Interviewer: The target is a VOC domain-containing protein from Pseudomonadota, possibly a single domain of it: MFSHVTLGTNDWAAVKSFWAAVMEALSIPVMFEYDGGIAYGEATGPKLFIGPPFDGQPATNGNGTHVAFIADSRAKVDAFYAAAMANGGSDEGPPGPRPHYHKNYYGAYVRDPDGNKLQAVCHRAEG

The starting design is a 66-residue minibinder: DLLRSFLEALKKQFGVVVDEDDEYVVITYAEEDERILFQLLEGFLGGQAILEKRDRRVRFRRRFRQ

Folding the sequences together gives this model.
């Protein structure tokens, strides 16, 4: 479906520890990194890019947007949230069931230090 | 300089050959890396540069906005 998604940062050096921790919790690999940003994902397939806006203006978040990562277990959703809280992120919804979406929906919402809204979600039956 | 850091990371990870002058950057790459290289170029350039491909070489202007 997606080739890639790009999120803006105002200072990659300042936020890279947040991203390293949350992406390790989700077992999402670094594909490429330079001084201004990073690409996450497998060698082939969709990527998440994080970097400065091309026009040089401050990064913004786009009110009403967020990016949701698939987690293959509820434990990874919990670890994602804990990693975000420990590394400069902020709470937007603690880990828990969201049964009004569907019976197995288990998600957590955070913001990174640039204010980008993120979710990790497990759709699998509890096990 | 972010462009220099990006190009050095490409050289290190993919072994590309980078040739540059005042106007253009030219990257020579292995065929198997074409898809990922173009995906990374899209991410870095924000879709604001014209990528001109010929064989296993791609070029773009060093300066395309101020």
């Amino acid at each position: 479906m997606f080739s890639h998604v790009t999120l803006g940062t105002n200072d990659w050096a300042a936020v890279k520890s947040f991203w390293a921790a949350v992406m390790e919790a989700l077992s999402i690999p670094v594909m490429f990194e330079y001084d201004g940003g990073i690409a996450y994902g497998e060698a082939t397939g969709p990527k998440l890019f994080i970097g400065p806006p091309f026009d040089g203006q401050p990064a913004t978040n786009g009110n009403g947007t967020h990016v949701a990562f698939i987690a293959d277990s509820r434990a990874k959703v919990d670890a994602f949230y804990a990693a975000a809280m420990a590394n400069g992120g902020s709470d937007e919804g603690p880990p828990g069931p969201r049964p009004h979406y569907h019976k197995n929906y288990y998600g957590a919402y955070v913001r990174d230090p640039d204010g980008n809204k993120l979710q990790a979600v497990c759709h699998r039956a509890e096990g | 300089d972010l462009l220099r850091s990006f190009l050095e990371a490409l050289k290190k990870q993919f072994g590309v050959v980078v040739d540059e002058d005042d106007e253009y950057v030219v990257i020579t790459y292995a065929e198997e890396d074409e898809r990922i290289l173009f995906q990374l170029l899209e991410g870095f350039l924000g879709g604001q540069a014209i990528l001109e491909k010929r064989d296993r070489r791609v070029r773009f202007r060093r300066r395309f906005r101020q």

Where do they meet?

Designer: Every structure and outcome here is computed, not measured. The site spans the target's strand residues Met31, Phe32, Tyr34, Lys47 and Phe49, and loop residues including Asp35 and Phe54. The binder faces it mainly with two helices. Each candidate is compared with the parent sequence, the best design so far.

Interviewer: What is the verdict on glutamine 13 to lysine, in the first helix?

Designer: Neutral, as predicted. Lysine keeps glutamine's hydrogen bond to the backbone of target Met31, so it seems to do the same job. Its extra packing there brings no clear gain.

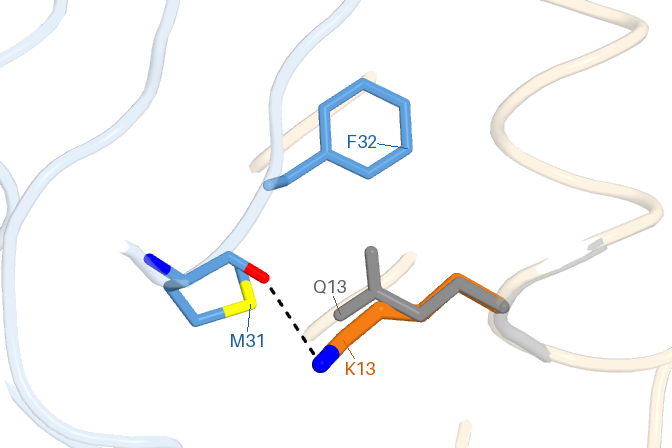
Glutamine 13 to lysine near Met31 and Phe32, with the old side chain gray, the new one orange and target residues blue. Throughout, dashed lines are the polar contacts of just the one model drawn; the text counts only contacts that most of the models share.

Interviewer: Does leucine 2 to tryptophan outperform the parent sequence?

Designer: No, they are predicted to perform alike. Leucine touches target Gly36, while the larger ring reaches Tyr34, Pro52 and Phe54. The pose shifts, and binder Gln13 and Gln39 each lose a hydrogen bond, so gains and losses may cancel.

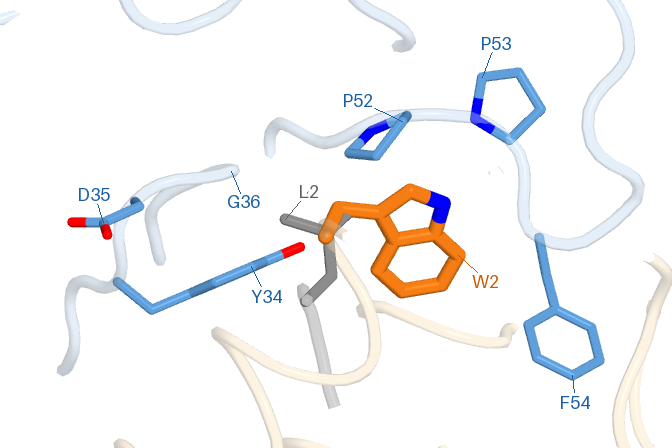
Leucine 2 to tryptophan near target Tyr34, Pro52 and Phe54.

Interviewer: True or false: isoleucine 36 to valine, in the second helix, would outperform the parent sequence.

Designer: True, it is predicted to bind better, and it joins the parent sequence. Both side chains rest on target Met31. Valine is one carbon smaller, but the contacts don't explain the gain.

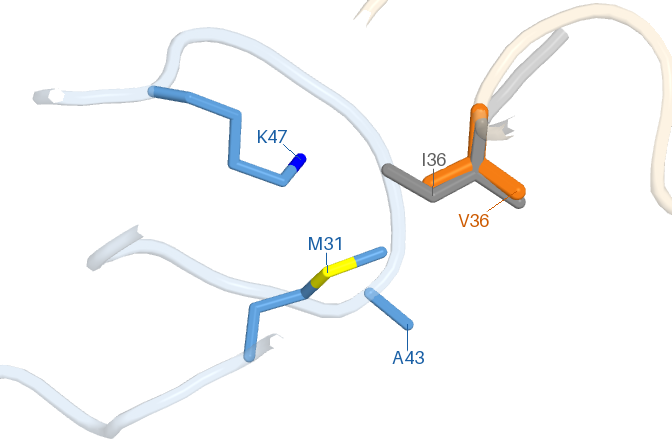
Isoleucine 36 to valine near target Met31, Ala43 and Lys47.

Interviewer: Is the binder worse after glutamine 39 to tyrosine?

Designer: Yes, predicted binding is far worse. Glutamine hydrogen-bonds to target Lys47 and the backbones of Ser3 and Gly45. Tyrosine lies against Lys47 and Phe49 without those bonds, and binder Leu40 loses Phe49. The ring may be too bulky here.

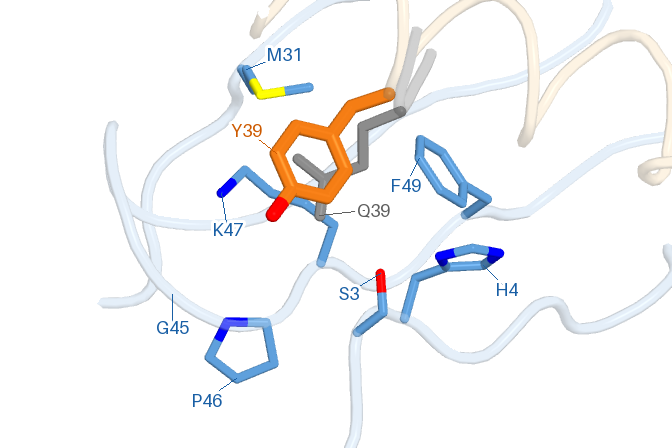
Glutamine 39 to tyrosine near target Ser3, Lys47 and Phe49.

Interviewer: Your verdict on glutamine 13 to methionine?

Designer: Detrimental in the prediction. Methionine touches target Met31 and Phe32 but cannot donate the hydrogen bond to the backbone, and binder Phe14 comes off Phe32. Hydrophobic contact seems a poor substitute.

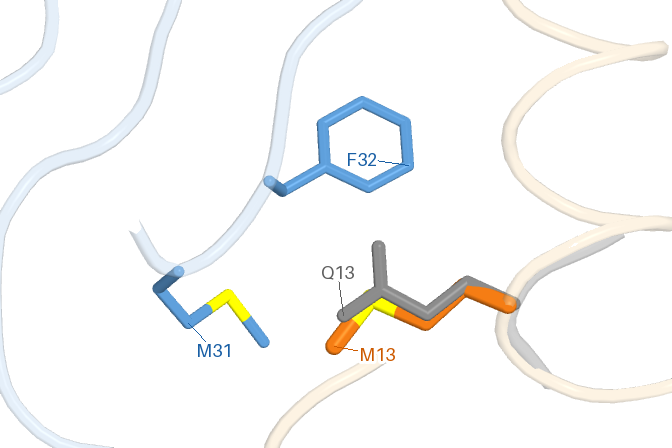
Glutamine 13 to methionine beside target Met31 and Phe32.

Interviewer: Does phenylalanine 44 to leucine, in the second helix, beat the parent sequence?

Designer: No, the predictions are level. Phenylalanine rests on target Tyr34, and leucine keeps that contact while adding Phe32 and Phe49. The position apparently doesn't need a ring, though Phe44 stays.

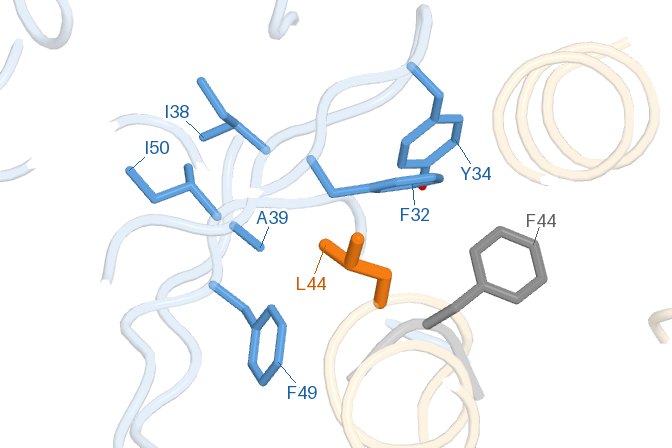
Phenylalanine 44 to leucine among target Phe32, Tyr34 and Phe49.

Interviewer: True or false: glutamine 39 to asparagine would improve binding.

Designer: False, it is expected to underperform. Asparagine has the same amide on a shorter arm, and it only grazes target Ser3, His4, Lys47 and Phe49, probably for lack of reach. As with tyrosine, the hydrogen bonds go and binder Leu40 loses Phe49.

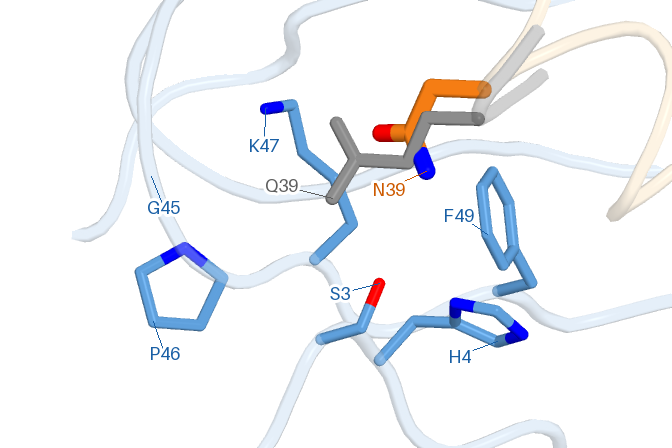
Glutamine 39 to asparagine near target Ser3, His4, Lys47 and Phe49.

Interviewer: Does the binder get worse with leucine 40 to methionine?

Designer: Yes, far worse by prediction. Leucine, in the second helix, sits among target Met31, Phe32 and Phe49. Methionine also reaches Ala39 and Lys47, but binder Phe14 loses Phe32 and Val36 loses Met31. The longer chain may unseat its neighbours.

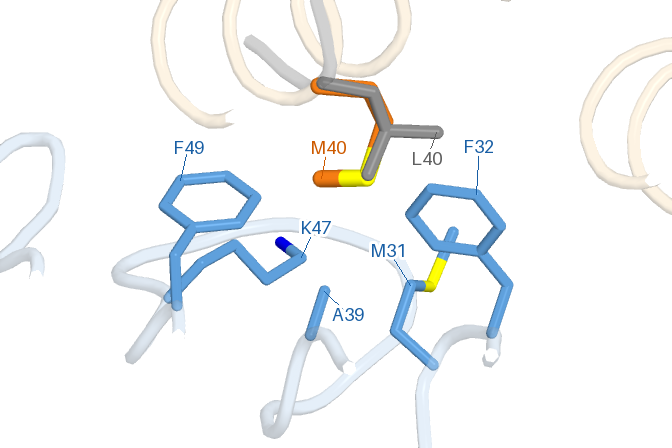
Leucine 40 to methionine among target Met31, Phe32 and Phe49.

Interviewer: And the verdict on leucine 40 to phenylalanine?

Designer: Strongly detrimental, as modelled. The ring keeps leucine's partners and adds target Ala39, yet binder Phe14 and Val36 lose the same contacts as before. That suggests shape matters here as well as hydrophobicity.

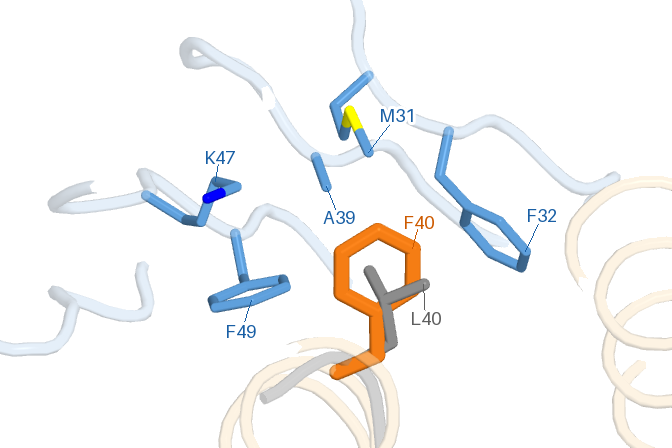
Leucine 40 to phenylalanine near target Met31, Phe32, Ala39 and Phe49.

Interviewer: Does leucine 40 to glutamate outperform the parent sequence?

Designer: No, it is predicted to do far worse. No reliable bound arrangement emerges, so there are no new contacts to read. Burying a negative charge in leucine's nonpolar surroundings would probably be costly.

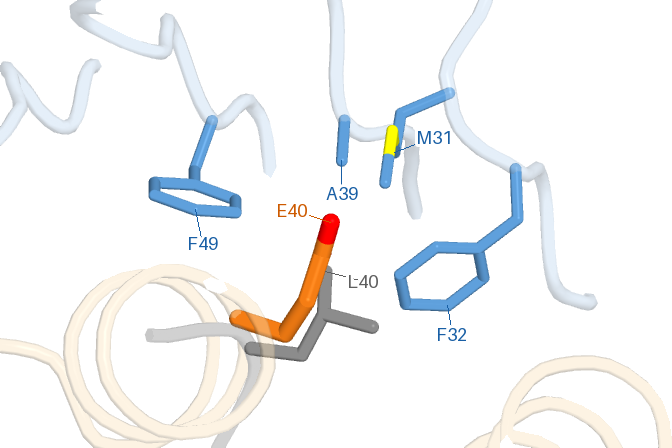
Leucine 40 to glutamate with target Met31, Phe32 and Phe49.

Interviewer: True or false: phenylalanine 6 to arginine, in the first helix, would bind better.

Designer: False, it would fall far behind in predicted binding. Phenylalanine lies against target Phe32 and Tyr34. Arginine touches and hydrogen-bonds to Tyr34 but gives up Phe32. A flexible, charged chain seems a poor cover for this aromatic patch.

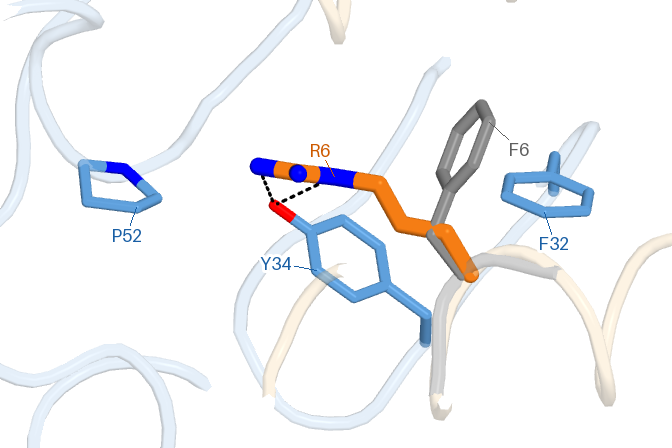
Phenylalanine 6 to arginine near target Phe32 and Tyr34.

Interviewer: Is binding worse after leucine 10 to histidine?

Designer: Yes, it is computed to be far worse. Leucine presses on target Phe32 from the first helix, whereas with histidine the binder's placement is uncertain. A polar ring likely disrupts that nonpolar fit.

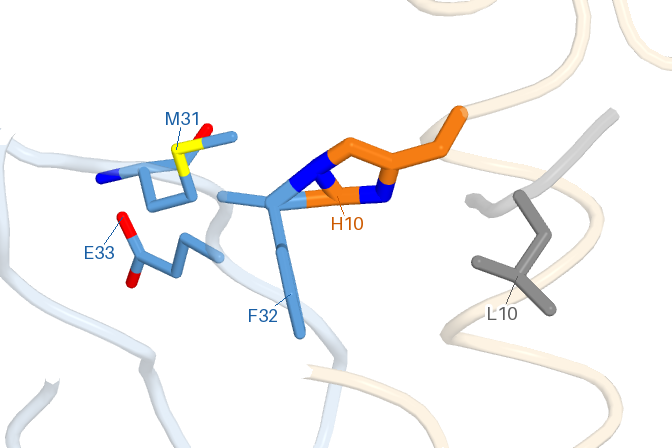
Leucine 10 to histidine near target Met31, Phe32 and Glu33.

Interviewer: What is the verdict on glycine 43 to alanine, in the second helix?

Designer: Neutral in the model. Glycine hardly reaches target Phe49, and alanine's methyl group settles against it. Binder Gln39 loses its hydrogen bonds, however, which may offset the small addition.

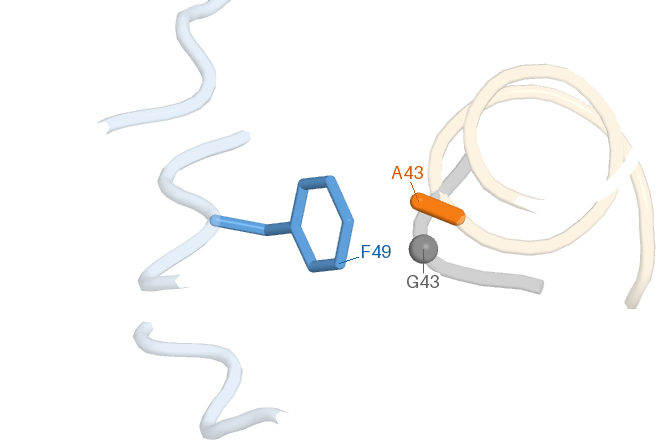
Glycine 43 to alanine beside target Phe49.

Interviewer: Does glycine 43 to phenylalanine outperform the parent sequence?

Designer: Yes, it is predicted to bind better, and it is carried forward alongside Val36. The ring reaches target Tyr34, Ile38, Phe49, Ile50 and Gly51, apparently filling a hydrophobic hollow that glycine leaves empty. Binder Gln39 again loses its hydrogen bonds, but this broader packing seems to outweigh the loss.

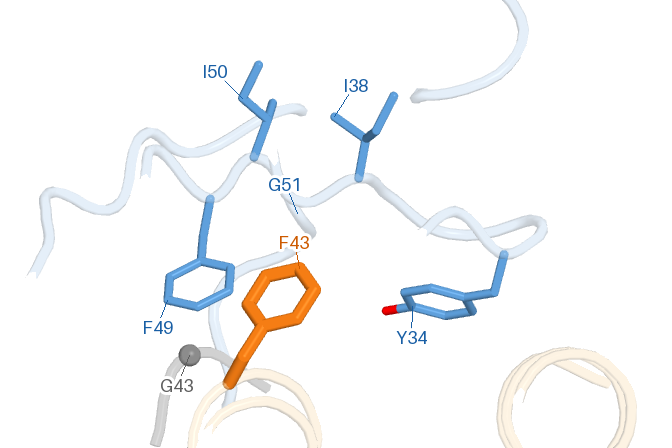
Glycine 43 to phenylalanine among target Tyr34, Ile38, Phe49, Ile50 and Gly51.

Interviewer: True or false: leucine 2 to methionine would beat this new parent sequence.

Designer: False, the prediction is a tie. Leucine now touches target Tyr34 and Asp35, and methionine adds Gly36. Together with the tryptophan result, that suggests a tolerant position at the edge of the site.

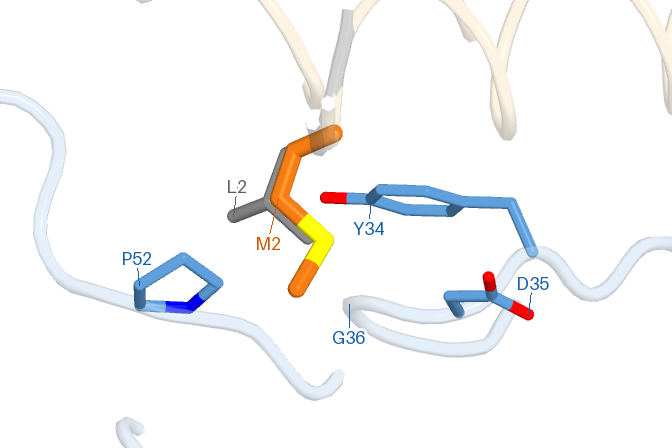
Leucine 2 to methionine near target Tyr34, Asp35 and Gly36.

Interviewer: On this parent sequence, does glutamine 13 to lysine make a worse binder?

Designer: No, predicted binding is about the same. Lysine again preserves the hydrogen bond to the target's Met31 backbone and adds some packing. Gln13 stays.

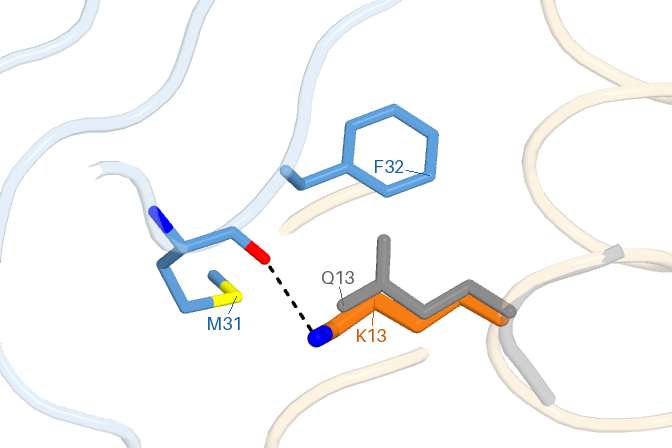
Glutamine 13 to lysine beside target Met31 and Phe32.

Interviewer: Your verdict on arginine 65 to alanine, near the binder's end?

Designer: Neutral, the prediction says. This loop arginine only brushes target Phe54, and alanine makes no lasting contact, so there is probably little to lose.

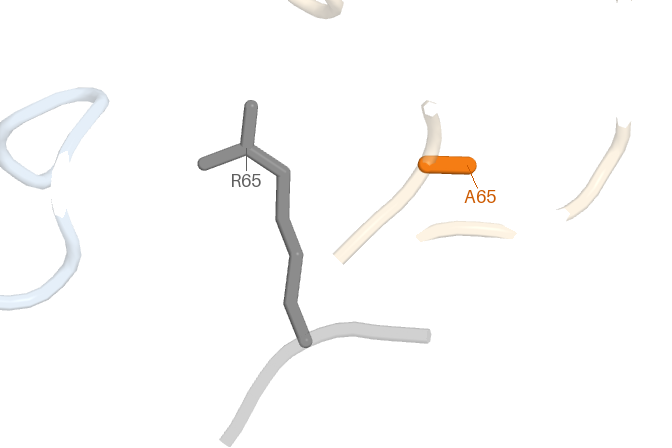
Arginine 65 to alanine, with the old binder laid onto the new pose and no target residue close enough to draw.

Interviewer: Does glutamine 13 to leucine do better than the parent sequence?

Designer: No, it is expected to underperform. Leucine touches target Phe32 but drops the hydrogen bond to Met31, and binder Phe14 loses Phe32. Methionine does likewise, which suggests this position needs a hydrogen-bond donor.

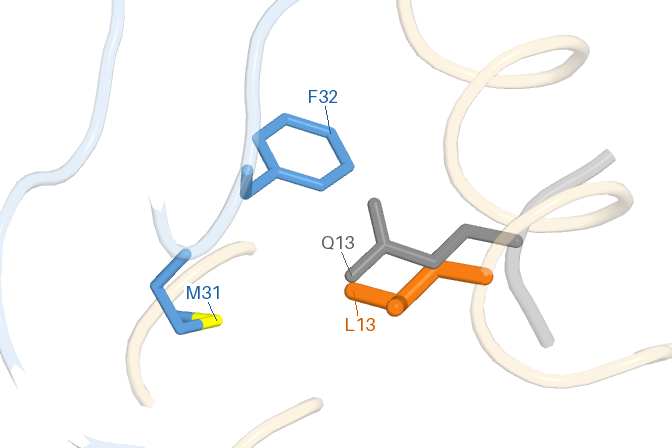
Glutamine 13 to leucine beside target Met31 and Phe32.

Interviewer: True or false: serine 5 to leucine, in the first helix, would improve binding.

Designer: False, predicted binding is far worse. Serine hydrogen-bonds to both the side chain and the backbone of target Asp35, while leucine merely touches it. Binder Leu2 also loses Asp35, and Phe43 loses Gly51. The small hydroxyl probably anchors this end of the helix.

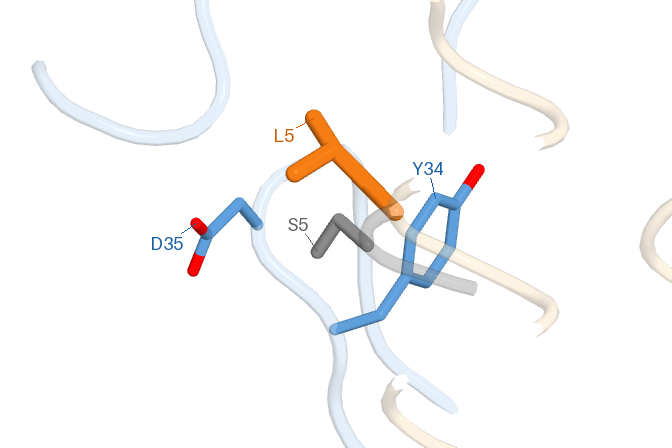
Serine 5 to leucine near target Tyr34 and Asp35.

Interviewer: Which design is best overall?

Designer: The one carrying isoleucine 36 to valine and glycine 43 to phenylalanine. It is predicted to bind far better than the start, with a confidently modelled interface.

Its sequence is: DLLRSFLEALKKQFGVVVDEDDEYVVITYAEEDERVLFQLLEFFLGGQAILEKRDRRVRFRRRFRQ

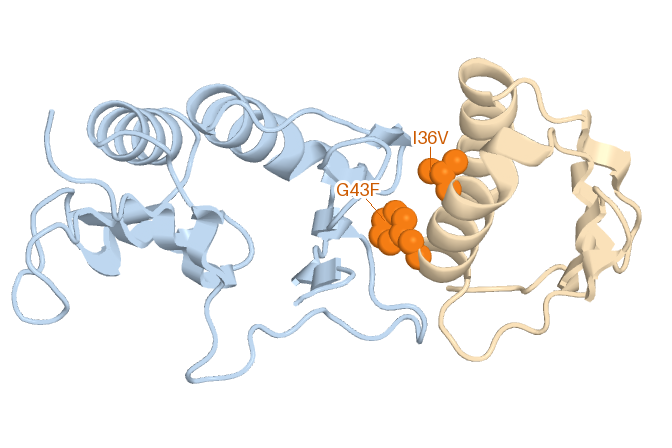
The final complex, with the target pale blue, the binder pale orange and the side chains that differ from the start as orange spheres.

Interviewer: So what does this target want from a binder?

Designer: The predictions favor well-fitted hydrophobic side chains over the target's Met31, Phe32, Tyr34 and Phe49. On the binder, that means phenylalanine at 6, leucine at 10 and 40, valine at 36, and phenylalanine at 43 reaching toward target Ile38 and Ile50. They also favor polar anchors: serine at 5 for target Asp35, and glutamine or lysine at 13 for the Met31 backbone. Glutamine does best of the residues tried at 39, although its hydrogen bonds are gone once Phe43 is present. Positions 2, 44 and 65 tolerate the mutations tried.

The predictions argue against charged or polar replacements at 6, 10 and 40, longer or bulkier side chains at 40, and trading either anchor for a hydrophobic residue.